The target was a DUF1905 domain-containing protein from Pedobacter.

Target sequence: MSKAPLIEGTFLLEKIPGKGGWTYLRLPGVSSDYRGKFGTVKVSGTIDDYELINYGLMPIRDGGLFLPIKAEIRKKTGKKEGDKVFVLLYADAEDMPMAMPEDLLVCLQDEPEAYQTYQSYTETERKAFLDWIGEANQDEVRVRRIAQTIDLLLSKQKR

Starting minibinder sequence: MSELEKALEDVREQLSYILFRLERFPGVNEMALRVFLYRQAKKFRREGHLDELIEVFEEVVKNYSEETRNKAIELFKEVLKM

Predicted structure:
């Protein structure tokens, strides 16, 4: 193992005040060298016992990073705002080929159950989705295909 | 809390996060917003609750800059026509 964790420690779950507030972790900032093409820091690791694979962390102006803690993660960890979770995250390799367009990646991260199902598929199955989405030559078509991919993945979630 | 209220609260949370990202990094987050809103509009329209979705959207966008709010409104109108 040639690299140390990018982020390791215990962090407080917080919620943005007011209606529409979302639950998140405020994590320490990292070198700008870890920022990807779209300004996010790509990581993999765990939140307590919940596995995160190929997630993008959003930098904020004061140098920190935000990680949203979606309902599925809260359900699986049994945690809510005010609780503490143990975070262990590693930087994804920057020079490894990304098999997935960034817009699709962000959309799948917004639906963790779909993302987990996608990741369980074979390389051939994932390539079929990528090719179909990539054949879209208009944004409207691309929106529909990404949405249909997510809905299909959610319908195939094993319980 | 009813199933509708839980679904709308989930929308509030996710929409708020996407708009937070859009305000900071427009690029791919415009597509993320389009996809999210398209999926929600299709679902809530099918269930007869599109008006409730629109109300939540209008409530949430008030928390962001005028530029972000206007872009989000533009994208939602585009998606509603699909």

All structures and outcomes here came from computation, so better and worse reflect predictions rather than measured affinities.

The first round combined F20W/V28H. In the binder's first helix, Phe20 lay against the target's Trp22 and Phe66; in its second, Val28 touched target Phe38, Glu102, Asp103 and Val106. The change seemed to help predicted binding, and both swaps entered the running best. Trp20 additionally reached target Met58, while His28 kept all of valine's partners except Val106. A broader ring may suit the first, hydrophobic patch and a polar ring the second, partly acidic one, but neither swap was tested alone.

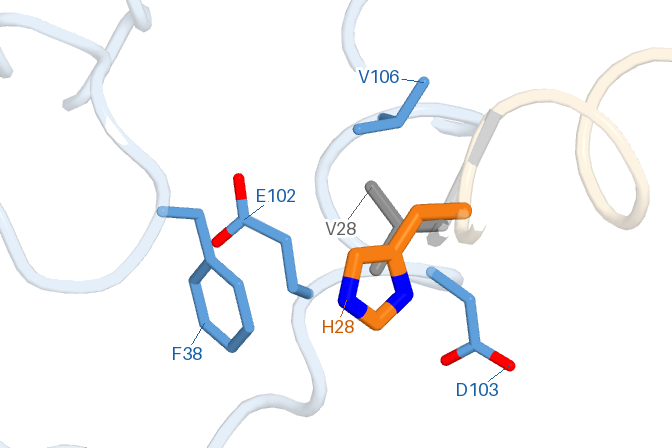
V28H beside target Phe38, Glu102, Asp103 and Val106, with the old side chain gray, the new one orange and target residues blue. Only one of the repeated predictions is pictured each time, with dashes for its possible hydrogen bonds; the description keeps to bonds found in a majority of the models.

S16G removed a first-helix side chain that only grazed target Gly20 and Trp22. With it, the predicted affinity fell. Gly16 remained just as marginal a contact, though the binder's Tyr17 lost touch with target Phe66 and Lys70. Glycine's flexibility may have unsettled the helix.

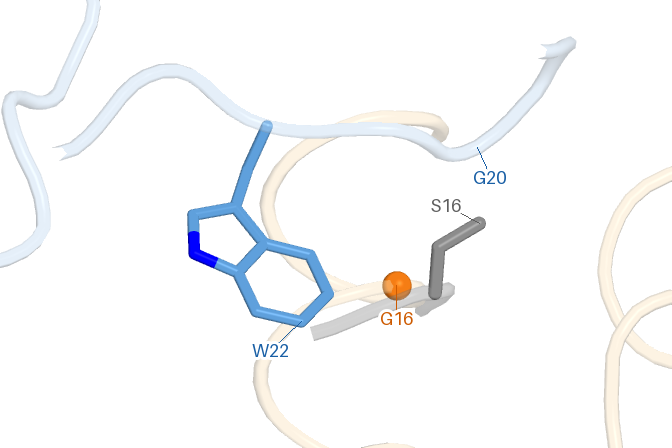
S16G near target Gly20 and Trp22.

R12K altered a first-helix arginine that rested on target Lys19 and Gly20, close to the lysine's like charge. Benchmarked against the running best, the variant ranked lower for predicted binding. Lys12 merely brushed Gly20, and binder Trp20 lost target Met58. With a possible repulsion also gone, the contacts offered no clear explanation.

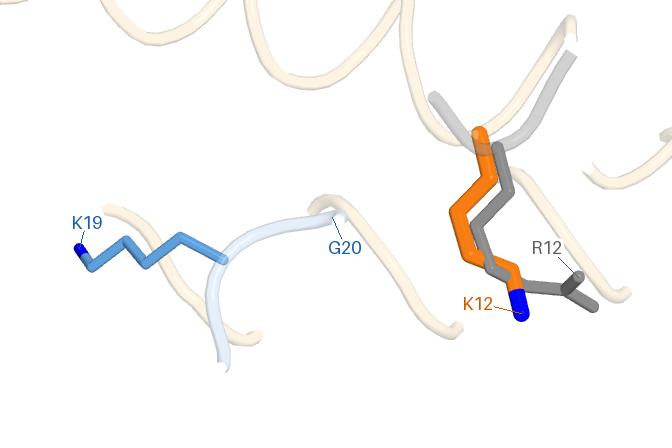
R12K near target Lys19 and Gly20.

M31Y/R39Q changed the second helix. Met31 touched target Asp103, Arg142, Val143 and Ile146, while Arg39 formed salt bridges with target Glu111 and Asp151 and lay along Ala147 and Ile150. Carrying both swaps, the binder was predicted to bind far worse than the running best. Tyr31 kept methionine's partners and added a hydrogen bond to target Asp139. Gln39 hydrogen-bonded to Asp151 and the Ala147 backbone but could not form salt bridges. The lost charge was a plausible cause, although the tyrosine could not be excluded.

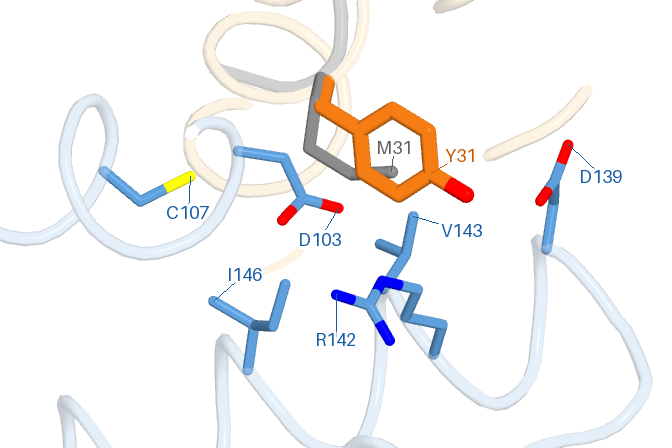
M31Y among target Asp103, Asp139, Arg142, Val143 and Ile146.

V35N replaced a second-helix valine nestled among target Cys107, Val143, Ile146 and Ala147. With asparagine installed, the design was modelled as an inferior binder. Asn35 gained a hydrogen bond to the Ala147 backbone but lost Val143 and Ile146. That bond probably could not repay the cost of placing an amide in nonpolar surroundings.

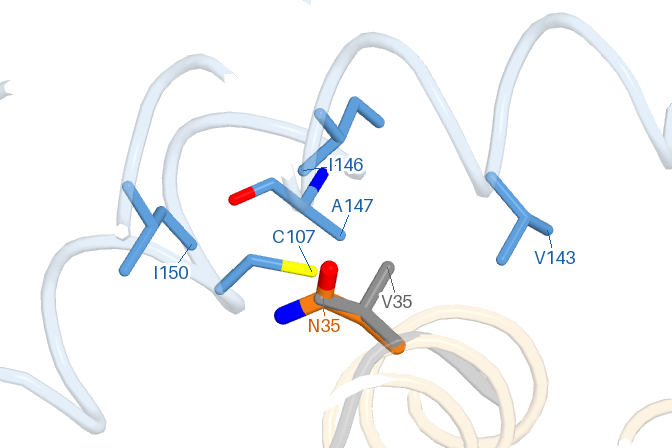
V35N among target Cys107, Val143, Ile146 and Ala147.

W20D exchanged the binder tryptophan that spanned target Trp22, Met58 and Phe66. The sequence containing it was predicted to bind more loosely. Asp20 hydrogen-bonded to Trp22 but reached neither of the others, suggesting that a short, charged side chain was a poor cover for this hydrophobic surface.

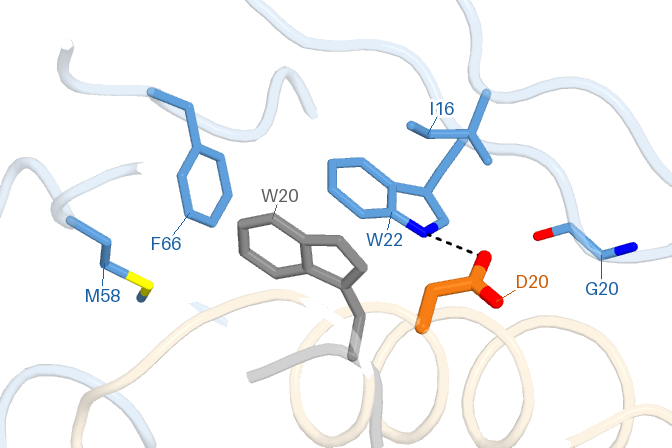
W20D beside target Trp22, Met58 and Phe66.

H28R lengthened the binder residue touching target Phe38, Glu102 and Asp103. The change seemed to hurt predicted binding. Arg28 made a salt bridge with Glu102 but lost Asp103, and binder Arg21 lost target Met58. A compact side chain may have mattered more here than an opposite charge.

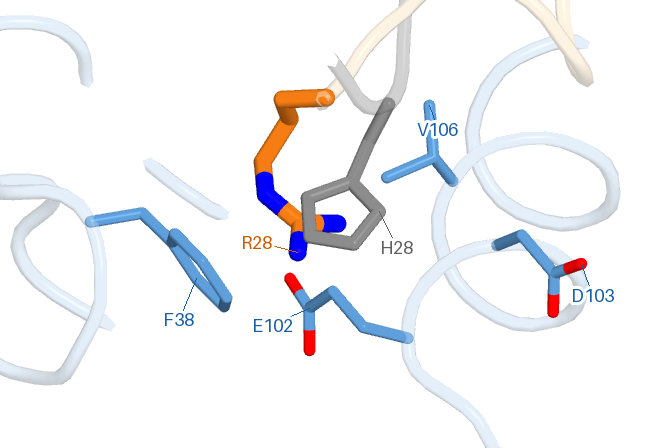
H28R beside target Phe38, Glu102, Asp103 and Val106.

Q14N shortened a first-helix glutamine that hydrogen-bonded to target Lys70 and Asp110. The computed affinity rose, and the swap joined the running best. Asn14 kept only the bond to Lys70. The contacts did not explain the gain, though a shorter side chain may give up less freedom on binding.

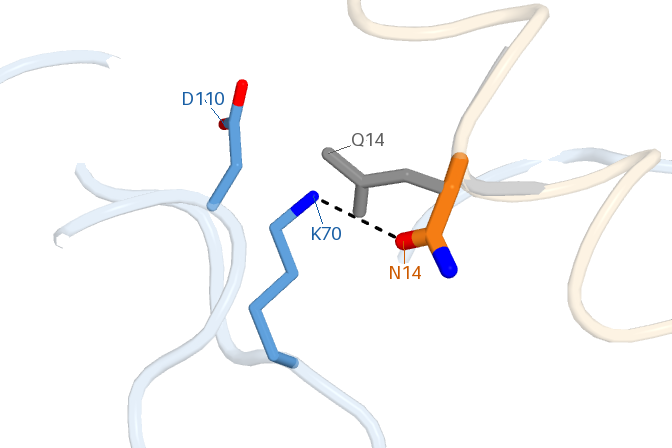
Q14N beside target Lys70 and Asp110.

The next round paired R21K/M31V. Binder Arg21 leaned on target Met58 and formed a salt bridge with Asp110, while Met31 still lay between target Asp103 and the helix bearing Val143. Against the running best, the variant ranked about equally for predicted binding and was set aside. Lys21 preserved both of arginine's interactions, whereas Val31 touched only Asp103, hinting that methionine's wider contacts added little.

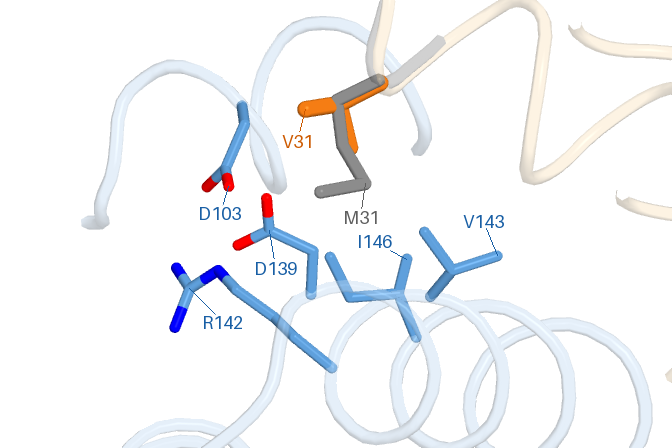
M31V near target Asp103, Arg142, Val143 and Ile146.

A32W enlarged a second-helix alanine that just skimmed target Val106, Cys107 and Asp110. Carrying it, the binder was expected to bind worse than the running best. Trp32 pressed against those residues and hydrogen-bonded to Asp110, but binder Arg21 lost its salt bridge to that aspartate. The ring apparently displaced a more useful interaction.

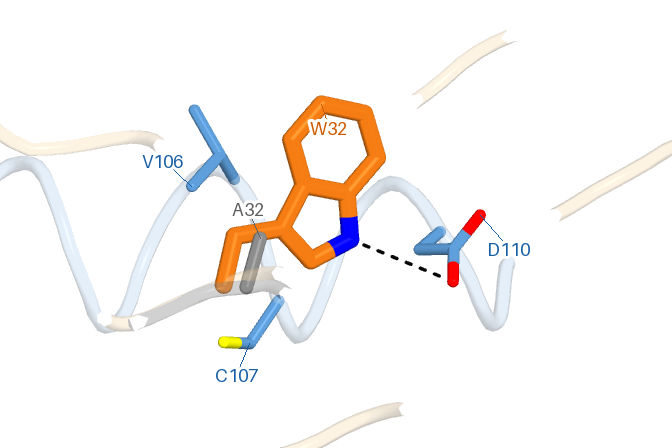
A32W beside target Val106, Cys107 and Asp110.

M31D/R39E put acids in place of binder Met31, beside target Asp103 and Val143, and Arg39, partner of target Glu111 and Asp151. With both installed, the design was predicted to be a far inferior binder. It could not be placed reliably on the target, so its contacts were unknown. Each new carboxylate would have faced acidic target residues, making repulsion a likely cause, though the swaps' shares could not be separated.

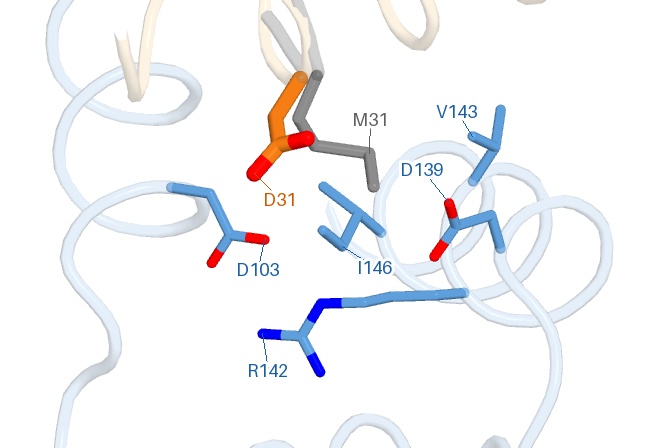
M31D, laid onto the earlier design's pose, near target Asp103, Asp139, Arg142, Val143 and Ile146.

E13Q/Y38V involved both helices. Binder Glu13 touched target Trp22 and formed a salt bridge with Arg74; Tyr38 lay across target Val143, Arg144 and Ala147. The sequence was predicted to bind about as tightly as before and was not kept. Gln13 turned to target Gly20 and Gly21, hydrogen-bonding to the latter's backbone, while Val38 retained Val143 and Ala147. Either the lost contacts mattered little or the new ones offset them.

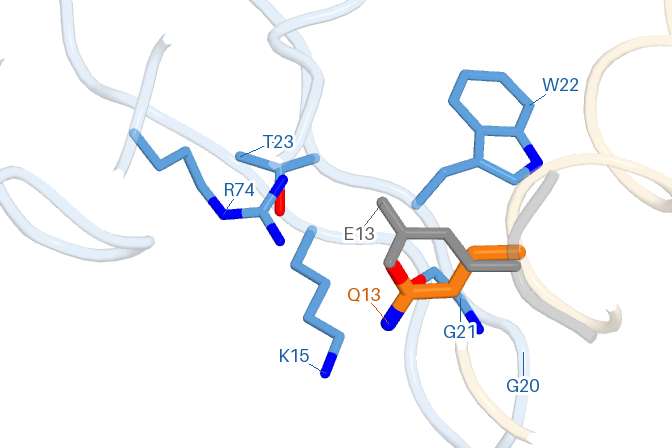
E13Q near target Gly20, Gly21, Trp22 and Arg74.

I18Y replaced a first-helix isoleucine in faint contact with target Asp110. The change seemed to hurt predicted binding. Tyr18 met Asp110 and hydrogen-bonded to it, but binder Ser16, Tyr17 and His28 lost target Trp22, Phe66 and Asp103, respectively. Accommodating the ring may have shifted the binder.

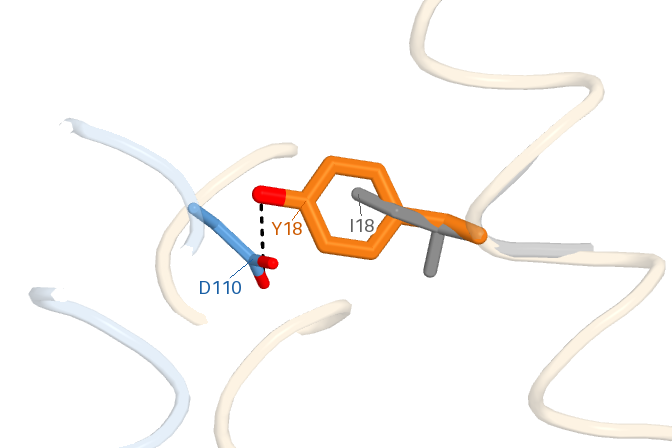
I18Y beside target Asp110.

Y17N removed a first-helix ring touching target Trp22, Met58, Phe66 and Pro68. With this swap the predicted affinity rose, and it was carried into the running best. Asn17 touched only Trp22 and Pro68. The reduced contact did not account for the improvement; a small neutral residue may simply have fitted more easily.

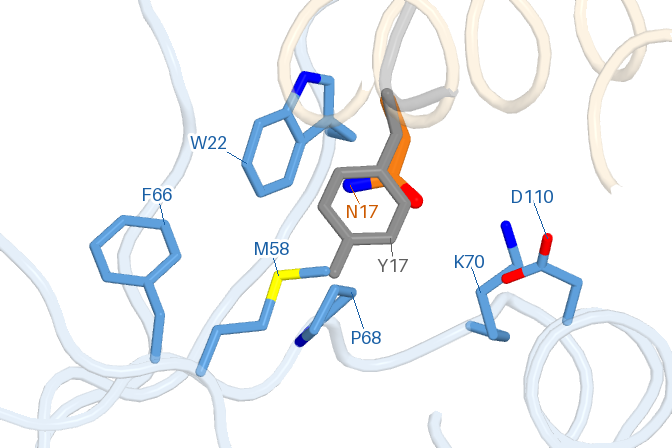
Y17N among target Trp22, Met58, Phe66 and Pro68.

M31G stripped away the binder side chain touching target Asp103, Arg142, Val143 and Ile146. The variant ranked about level with the running best for predicted binding, and methionine stayed. Gly31 made no lasting contact, and binder Arg34 lost its salt bridge to target Asp139. Position 31 thus appeared dispensable, which pointed toward Arg39 in the earlier paired losses, without ruling out harm from tyrosine or aspartate at 31.

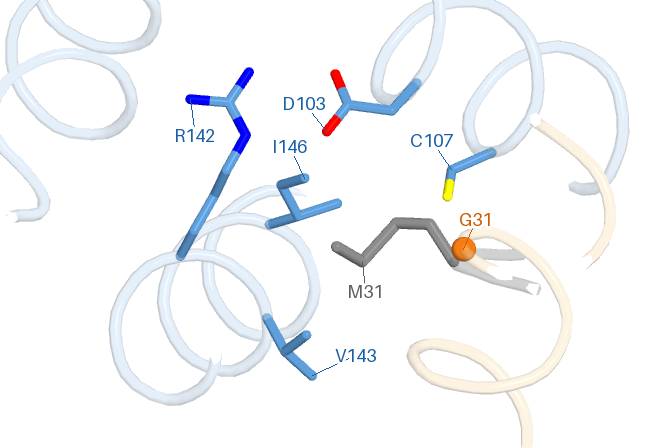
M31G near target Asp103, Arg142, Val143 and Ile146.

R12K was then tried on the updated binder, whose Arg12 still rested on target Lys19 and Gly20. This time the variant was predicted to bind much like the running best, which was retained. Lys12 again only brushed Gly20, but no contacts were lost elsewhere. The earlier penalty may have depended on the surrounding sequence.

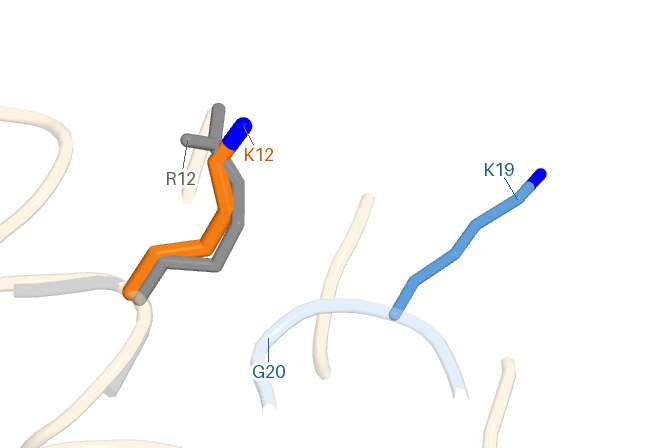
R12K in the updated binder, near target Lys19 and Gly20.

N17R replaced the binder asparagine touching target Trp22 and Pro68. With arginine installed, the design was modelled as a far inferior binder. Arg17 kept those contacts and gained a salt bridge to target Asp110, but brought its positive charge close to target Lys70. Repulsion and renewed bulk probably outweighed the bridge.

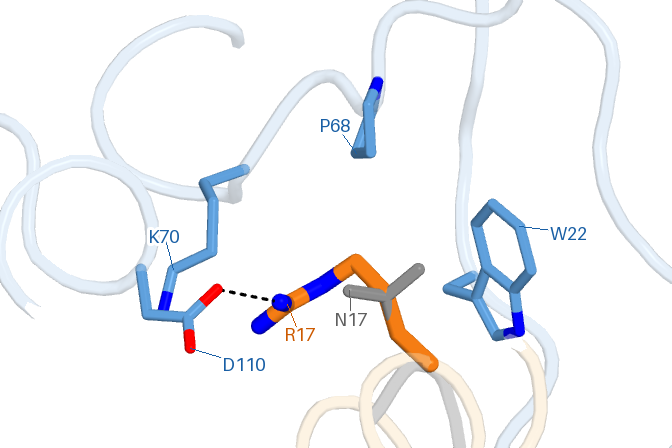
N17R among target Trp22, Pro68, Lys70 and Asp110.

R21H/E59R changed binder Arg21, which touched target Met58 and paired with Asp110, and third-helix Glu59, which formed a salt bridge with target Lys19. The sequence was predicted to bind more loosely. His21 touched Met58 and target Phe66 but lost the Asp110 bridge, and Arg59 had no persistent partner. Either broken charge pair could have been responsible.

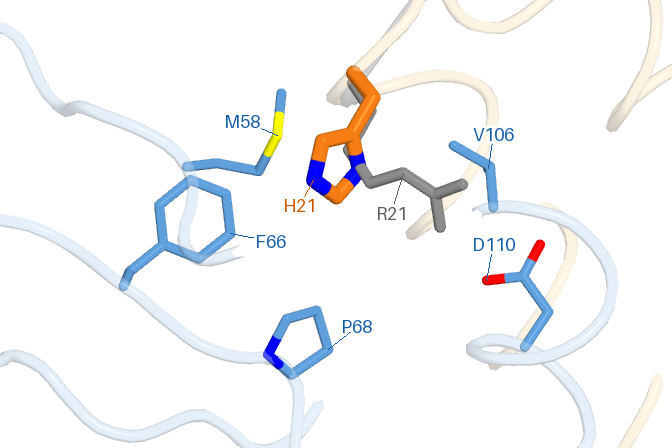
R21H near target Met58, Phe66 and Asp110.

The best design overall carried Q14N/Y17N/F20W/V28H. It ranked far above the starting binder in predicted binding, and its interface was modelled with confidence.

Final sequence: MSELEKALEDVRENLSNILWRLERFPGHNEMALRVFLYRQAKKFRREGHLDELIEVFEEVVKNYSEETRNKAIELFKEVLKM

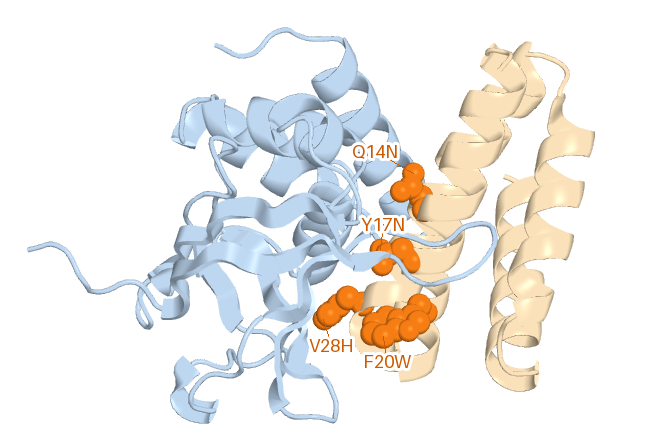
The final complex, with the target pale blue, the binder pale orange and side chains that differ from the start as orange spheres.

The predictions favored a binder with two nonpolar anchors: an aromatic residue at position 20 over target Trp22 and Phe66, and valine at 35 among target Cys107, Val143, Ile146 and Ala147. They also appeared to favor positive charge at binder position 39, facing Glu111 and Asp151, and at 21, facing Asp110, although both were changed only in paired swaps. Small neutral amides suited positions 14 and 17, near target Lys70 and Pro68, and histidine was preferred to arginine at 28. Position 31 could shrink without evident cost, and 13 and 38 tolerated a joint change.

The predictions disfavored small polar residues at the anchors, glycine at 16, arginine at 17, large rings at 18 or 32 beside target Asp110, and acids placed together at 31 and 39. An added hydrogen bond or salt bridge repeatedly failed to improve predicted binding when it came with lost contacts or a nearby like charge.